Researcher: The target is lachrymatory factor synthase: MAIEPHMKWEGKVCAKLTGHSADQVWPLLEDFFSLHKWIPTLDTCRQVEGVLGQPGCIRYCAGNVLPSDGSGETMINWATEKLLAIDPVKRCFSYEIVENNIGFNSYVATMKVLKDEEEEGCKIEWLFVVDPVEGWKLEDLVSFYNSSLQVMAKRMEEALQATEQT

The starting design is a 78-residue minibinder: DDINLSDFEDIEELREYLKNEARKFFMKFYKRVQRVKNKKGGSKKFSSSIRLFYIAYQVFQYKIEEKVKEIKKKREKQ

The predicted pose of the binder on its target:
């Protein structure tokens, strides 16, 4: 018996990248199999099905975590994610989690790179829709996504700056 | 949240302060996740909710290091 009705959780987080255009940033996100470059908790992000840039392709994302409780046992956390749609002109794509061991169910997300009209730069917008995560609150998940996106944006800025300085 | 991070003269003291505040916050979070899991007859070692918790903690630790690096760079340029 279902204990309570399922309500979908929705969240949207944004990060600005000053000094870099949407055209500079979008290719970094567009490379569906390079996510581990931007999310430091991932050790691996690799193609497991389909062709890069085509809806239906699937990436396997995984990382190792050593719990802070001092157990000494490493956890491997993983998700497989399928590209649902991509529009390089609008600089957005959507994806879903097919399978994972981190507690996401019925997860769909959209990432966009938008021009920042008031400053020379752009912003990344990350929208998600998912079933409630057991033991969490929506605000916790939104905060986690926001922190993850800020780290990602910073890493992208550093990578682009390194390319410019040679 | 209301502490002025520029009040720290020693970068290592700043890093330690931020890590301790994060640890306090995440310990409360961890205990809440454990209580909810136990109420629902939670599984043994590491549920999916706990896995996600540790990922979130790791992300926050990376965020701290980036902030420390940013402040260090600003001081070196002044």
């Amino acid at each position: 018996m279902a204990i309570e009705p399922h309500m979908k959780w929705e969240g949207k987080v944004c990060a600005k990248l000053t000094g870099h255009s949407a055209d500079q940033v979008w290719p970094l996100l567009e490379d569906f199999f390079s996510l581990h470059k931007w999310i430091p908790t991932l050790d691996t992000c690799r193609q497991v099905e389909g062709v890069l840039g085509q809806p239906g392709c699937i990436r396997y994302c995984a990382g190792n975590v050593l719990p802070s409780d001092g157990s000494g046992e490493t956890m491997i956390n993983w998700a497989t994610e399928k590209l649902l749609a991509i529009d390089p002109v609008k600089r957005c794509f959507s994806y879903e989690i097919v399978e994972n061991n981190i507690g996401f169910n019925s997860y769909v997300a959209t990432m966009k790179v938008l021009k920042d009209e008031e400053e020379e730069g752009c912003k990344i917008e990350w929208l998600f829709v998912v079933d409630p995560v057991e033991g969490w609150k929506l605000e916790d998940l939104v905060s986690f996504y926001n922190s993850s996106l800020q780290v990602m944006a910073k890493r992208m800025e550093e990578a682009l700056q390194a390319t410019e300085q040679t | 949240d209301d502490i002025n991070l520029s009040d720290f003269e020693d970068i290592e003291e700043l890093r330690e302060y931020l890590k301790n505040e994060a640890r306090k916050f995440f310990m409360k979070f961890y205990k809440r996740v454990q209580r909810v899991k136990n109420k629902k007859g939670g599984s043994k070692k590491f549920s999916s909710s706990i896995r996600l918790f540790y990922i979130a903690y790791q992300v926050f630790q990376y965020k701290i290091e980036e902030k420390v690096k940013e402040i260090k760079k600003k001081r070196e340029k002044q």

Where do they meet?

Modeller: The binder's second helix lies across target Thr41, Met75, Asn77, Ile102, Phe144 and Ser147, while its first helix meets target Trp136 and Asp140. All structures and outcomes here are computed, not measured. Each mutant builds on the working design, the best so far.

Researcher: Binder Arg32 forms a salt bridge with target Asp140, and binder Arg51 hydrogen-bonds to target Ile76 and Asn77. Does Arg32Phe/Arg51Met gain or lose affinity?

Modeller: It loses a great deal of predicted affinity, and no reliable pose emerges. Neither replacement can make those polar bonds, which may explain it, though either could be responsible.

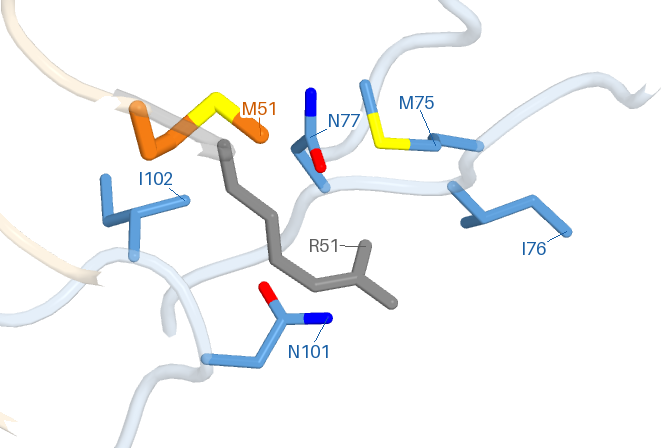
Arg51Met overlaid on the earlier pose near target Ile76 and Asn77, with the old side chain gray, the new orange and target residues blue. Throughout, dashed lines are the polar contacts of just the one model drawn; the text counts only contacts that most of the models share.

Researcher: Binder Ser48 hydrogen-bonds to target Asn101 and, like Arg51, touches target Ile102. Is binding worse or better with Ser48Met/Arg51Phe?

Modeller: Most likely neither, by prediction. The binder shifts, with Met48 reaching target Val133 and Trp136, and Phe51 meeting target Phe104. New nonpolar packing may offset lost polar bonds.

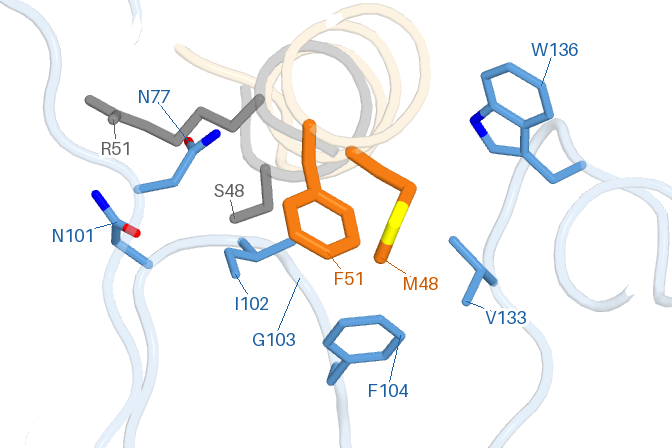
Ser48Met/Arg51Phe with target Asn77, Ile102, Phe104 and Trp136.

Researcher: Binder Phe53 only grazes target Trp136. Does Phe53His bind better?

Modeller: No, it is predicted to be far worse, with no dependable placement. So slight a contact doesn't explain the loss.

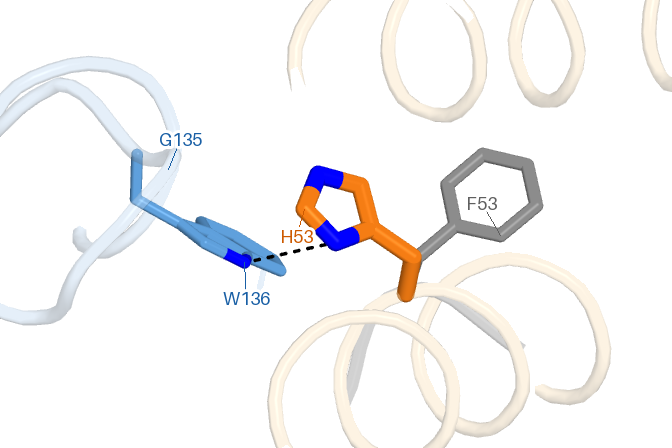
Phe53His beside target Gly135 and Trp136.

Researcher: Binder Ser48 sits against target Ile102, and Val59 against target Phe144 and Ser147. Is binding impaired by Ser48Pro/Val59Ile?

Modeller: Not at all; predicted binding is enhanced, and this becomes the working design. Ile59 adds target Thr41 and Ser148, while Pro48 stays on target Ile102. Isoleucine may fill the space better, and proline may steady the start of the helix.

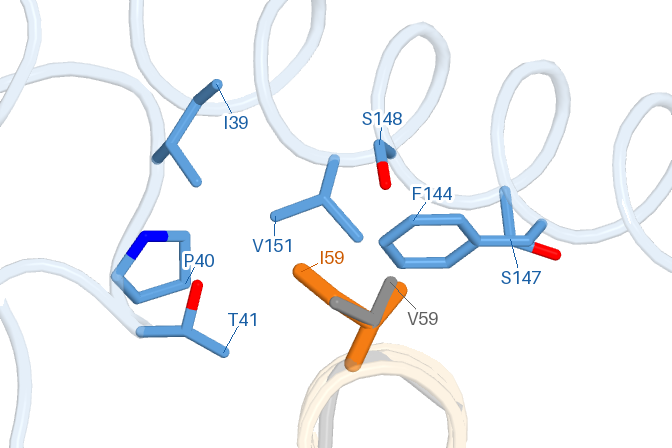
Val59Ile among target Thr41, Phe144, Ser147 and Ser148.

Researcher: In the binder's loop, Val36 touches target Glu134, and Phe46 target Pro67 and Met75. Tell me whether Val36Gly/Phe46Pro gains or loses affinity.

Modeller: Neither; predicted affinity is about unchanged. Gly36 only brushes the target and Pro46 makes no lasting contact, suggesting that these loop contacts are dispensable.

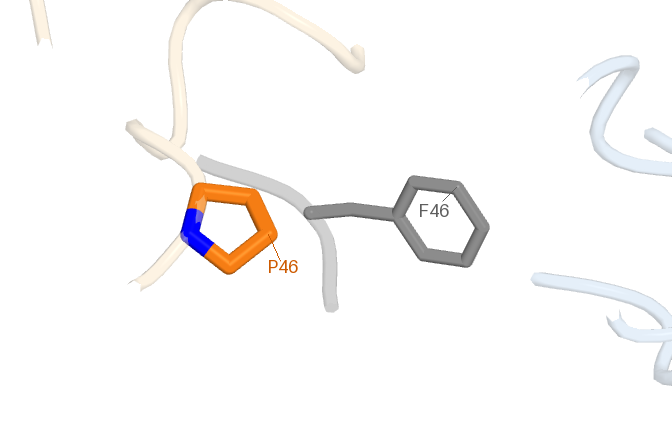
Phe46Pro, with the old binder overlaid on the new pose.

Researcher: Binder Leu52 nestles among target Ile102, Phe104, Trp136 and Phe144, and binder Lys63 hydrogen-bonds to target Ser147. Is Leu52Arg/Lys63Leu worse or better?

Modeller: Much worse, most likely; the prediction finds no convincing pose. Putting a charge into that hydrophobic pocket is a plausible cause, though Leu63 also gives up a hydrogen bond.

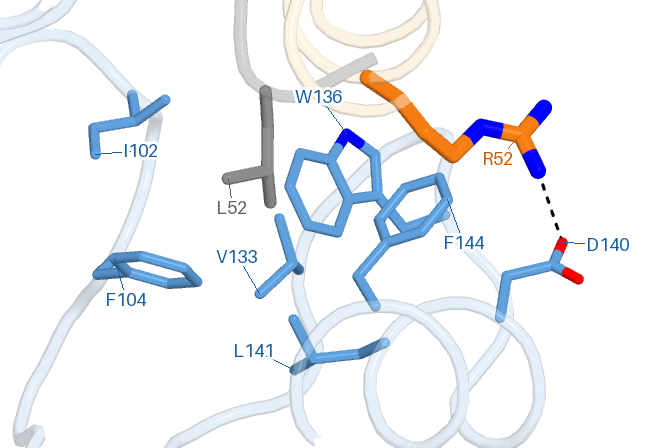
Leu52Arg among target Ile102, Phe104, Trp136 and Phe144.

Researcher: Lys40Leu/Leu52Met changes that same leucine and a binder lysine that skims target Glu134. Does it bind better?

Modeller: No, modelled binding is far worse, and the pose is uncertain. Methionine is nonpolar, so the pocket may demand leucine's shape too, but the loop mutation could contribute.

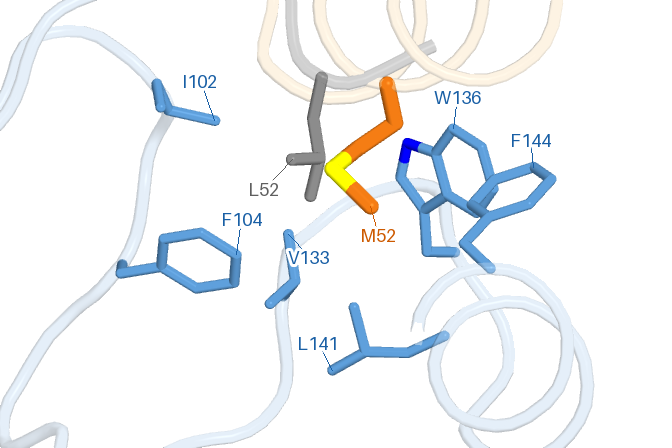
Leu52Met with target Phe104, Trp136 and Phe144.

Researcher: Binder Ala56 shares target Phe144 with Leu52. Is binding impaired by Leu52Asn/Ala56Met?

Modeller: Yes, severely in the prediction, which settles on no clear pose. Polar asparagine probably suits the oily pocket poorly, though methionine's part isn't isolated.

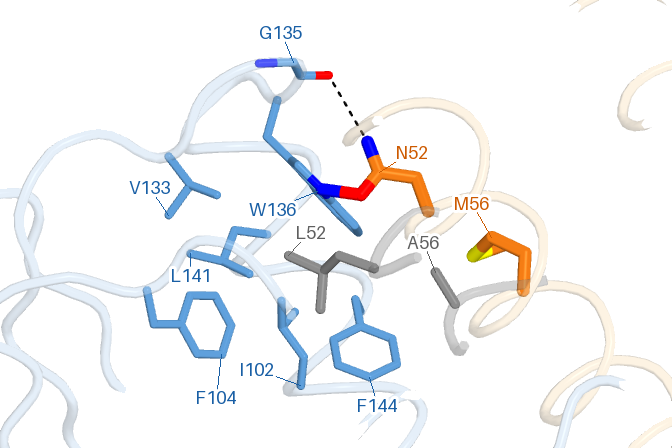
Leu52Asn/Ala56Met near target Phe104, Trp136 and Phe144.

Researcher: Binder Phe29 rests on target Trp136 and Asp140. Does Phe29Pro gain or lose affinity?

Modeller: It loses predicted affinity. Pro29 makes no stable contact, and binder Arg32 loses its salt bridge. Proline probably distorts the first helix.

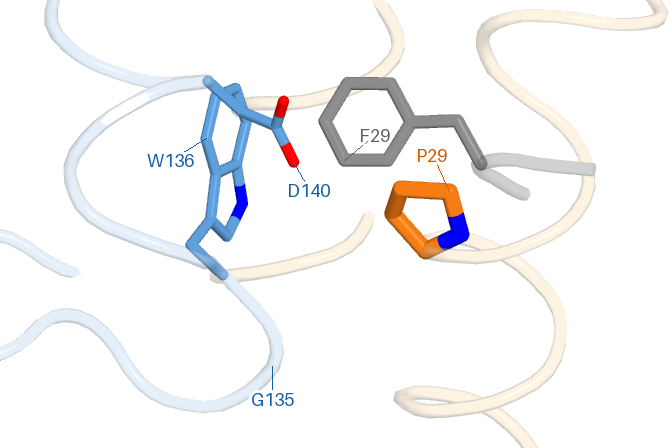
Phe29Pro beside target Trp136 and Asp140.

Researcher: Binder Phe29 and Leu52 both touch target Trp136. Does binding get worse or better with Phe29Ala/Leu52Ile?

Modeller: Far worse is the expectation, with no trustworthy pose. Alanine offers little packing, and isoleucine branches nearer the backbone than leucine; either could spoil the fit.

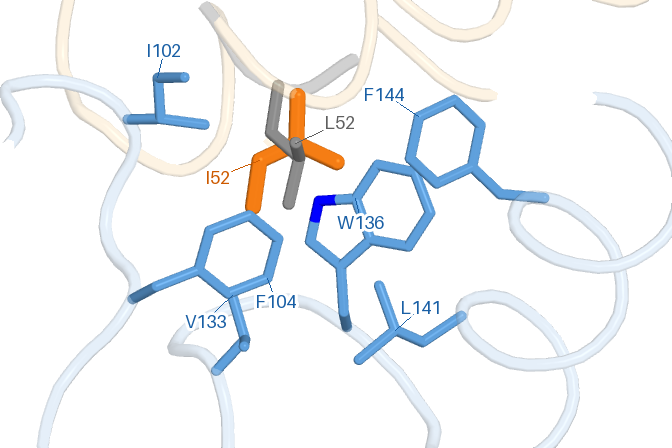
Leu52Ile among target Ile102, Phe104 and Trp136.

Researcher: Binder Arg32 pairs with target Asp140, and binder Tyr62 lies on target Pro40. Does Arg32Lys/Tyr62Asn bind better?

Modeller: No, computed binding is far worse. Asn62 still touches target Pro40, but Lys32 loses the salt bridge while staying near positive target Lys137. Charge alone seems not to replace arginine, though losing the tyrosine ring may also matter.

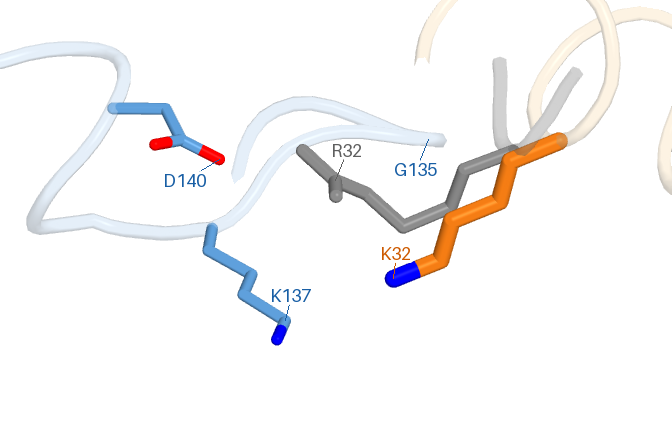
Arg32Lys near target Lys137 and Asp140.

Researcher: Phe29Met/Phe46Gln replaces one ring on target Trp136 and Asp140, and another on target Pro67 and Met75. Is binding impaired?

Modeller: No, it is predicted to be preserved. Met29 keeps both partners, while Gln46 has no persistent contact. Position 29 apparently needn't be aromatic.

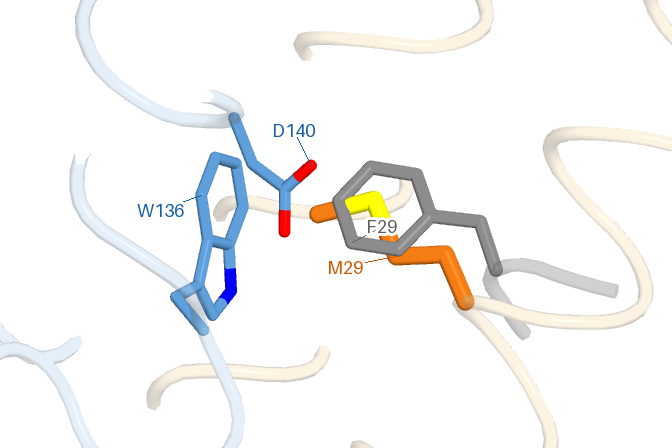
Phe29Met beside target Trp136 and Asp140.

Researcher: Binder Lys45 has no regular partner, while Lys63 hydrogen-bonds to target Ser147. Does Lys45Tyr/Lys63Asn gain or lose affinity?

Modeller: Neither; modelled affinity stays about level. Tyr45 finds no partner either, and Asn63 bonds to the backbone of target Ser147, probably an even exchange.

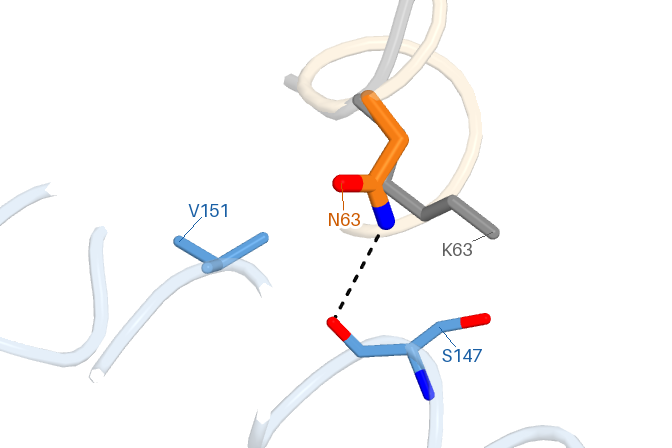
Lys63Asn near target Ser147 and Val151.

Researcher: Binder Glu66 sits near target Glu158, another negative charge. Is binding worse or better with Glu66Leu?

Modeller: Better, the prediction says, and the working design takes it on. Leu66 lies against target Val151 and Lys154, so the gain likely comes from trading repulsion for packing.

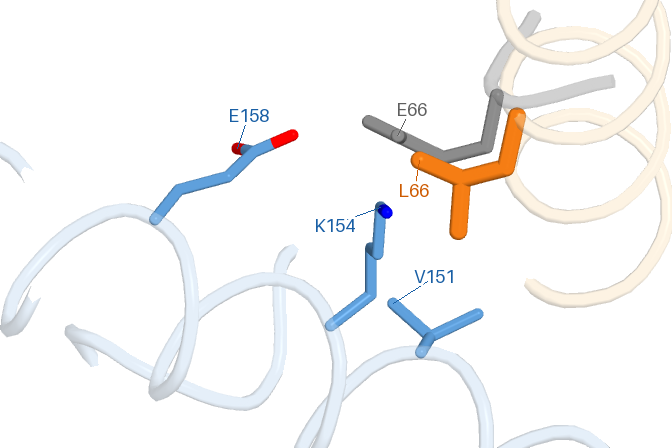
Glu66Leu with target Val151, Lys154 and Glu158.

Researcher: Binder Phe29 still touches target Trp136 and Asp140, and binder Lys63 target Ser147. Does Phe29Leu/Lys63Asp bind better?

Modeller: Yes, predicted binding is better, and both mutations join the working design. Those contacts persist, while binder Phe25, Val33 and Phe60 gain target Asp140, Gly135 and Ser143, respectively. The helices may seat more closely, but neither mutation can take sole credit.

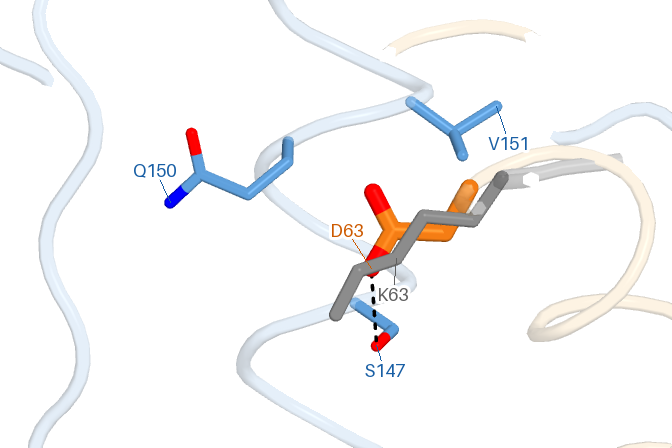
Lys63Asp near target Ser147, Gln150 and Val151.

Researcher: Binder Arg32 now bonds to the backbone of target Gly135 as well as to target Asp140. Is binding impaired by Arg32His?

Modeller: Yes, predicted binding is impaired. His32 merely touches target Gly135, and binder Leu29 loses target Asp140. Histidine is probably too short and too weakly charged to keep the bridge.

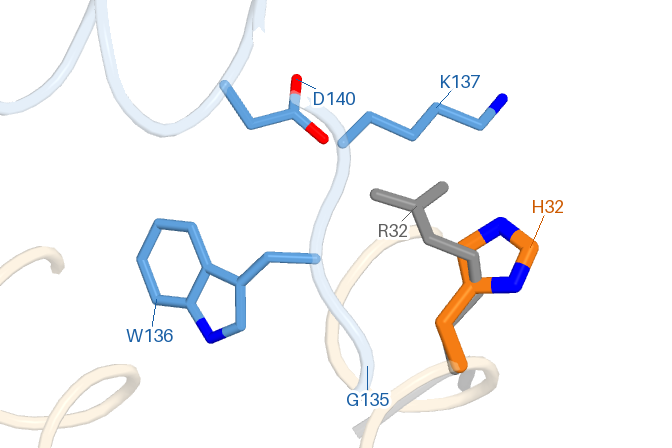
Arg32His with target Gly135, Lys137 and Asp140.

Researcher: Binder Tyr54 covers target Val65, Pro67 and Met75, and binder Ile55 meets target Thr41, Asn77, Ile102 and Phe144. Does Tyr54Ala/Ile55Gln gain or lose affinity?

Modeller: Neither; computed affinity is much the same. Ala54 hardly reaches the target, but Gln55 hydrogen-bonds to target Asn77, which may compensate.

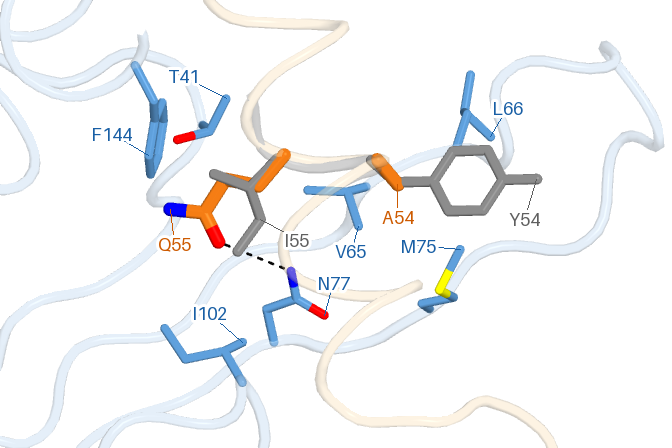
Tyr54Ala/Ile55Gln with target Thr41, Val65, Met75 and Asn77.

Researcher: Binder Ala56 touches target Phe144, and binder Tyr62 target Pro40 and Val151. Is Ala56His/Tyr62Ile worse or better?

Modeller: Most likely neither, as modelled. His56 adds target Trp136 and a hydrogen bond to target Ser143, and Ile62 keeps both partners. Binder Phe60 loses target Ser143 and Phe144, perhaps cancelling the gain.

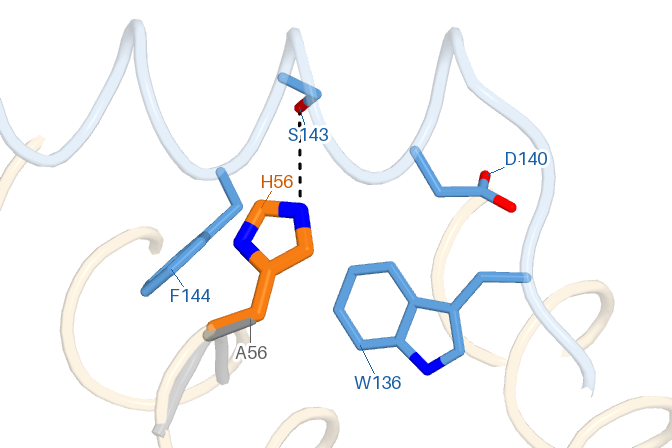
Ala56His near target Trp136, Ser143 and Phe144.

Researcher: Which design is best overall?

Modeller: The one carrying Phe29Leu/Ser48Pro/Val59Ile/Lys63Asp/Glu66Leu, which has a confidently modelled interface and is predicted to bind far better than the start: DDINLSDFEDIEELREYLKNEARKFFMKLYKRVQRVKNKKGGSKKFSPSIRLFYIAYQIFQYDIELKVKEIKKKREKQ

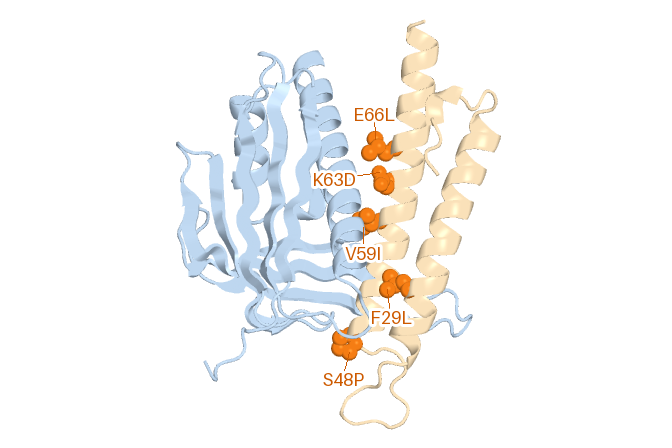
The final complex, with the target pale blue, the binder pale orange and the mutated side chains as orange spheres.

Researcher: What does this target want from a binder?

Modeller: The predictions favor Leu52 in the pocket of target Ile102, Phe104, Trp136 and Phe144; every mutant replacing it fares far worse, though each carries a second mutation. They favor Arg32 reaching target Asp140, and a helix-friendly hydrophobic residue such as Leu29 on target Trp136. Along the binder's second helix, they favor Pro48 together with Ile59, a hydrogen-bonding side chain at 63 for target Ser147, and leucine at 66.

They tolerate changes at binder loop positions 36, 45 and 46, and some paired swaps along the second helix. They disfavor proline at 29, histidine in place of Phe53, replacements for Arg32 that drop its salt bridge, and a negative charge at 66 facing target Glu158.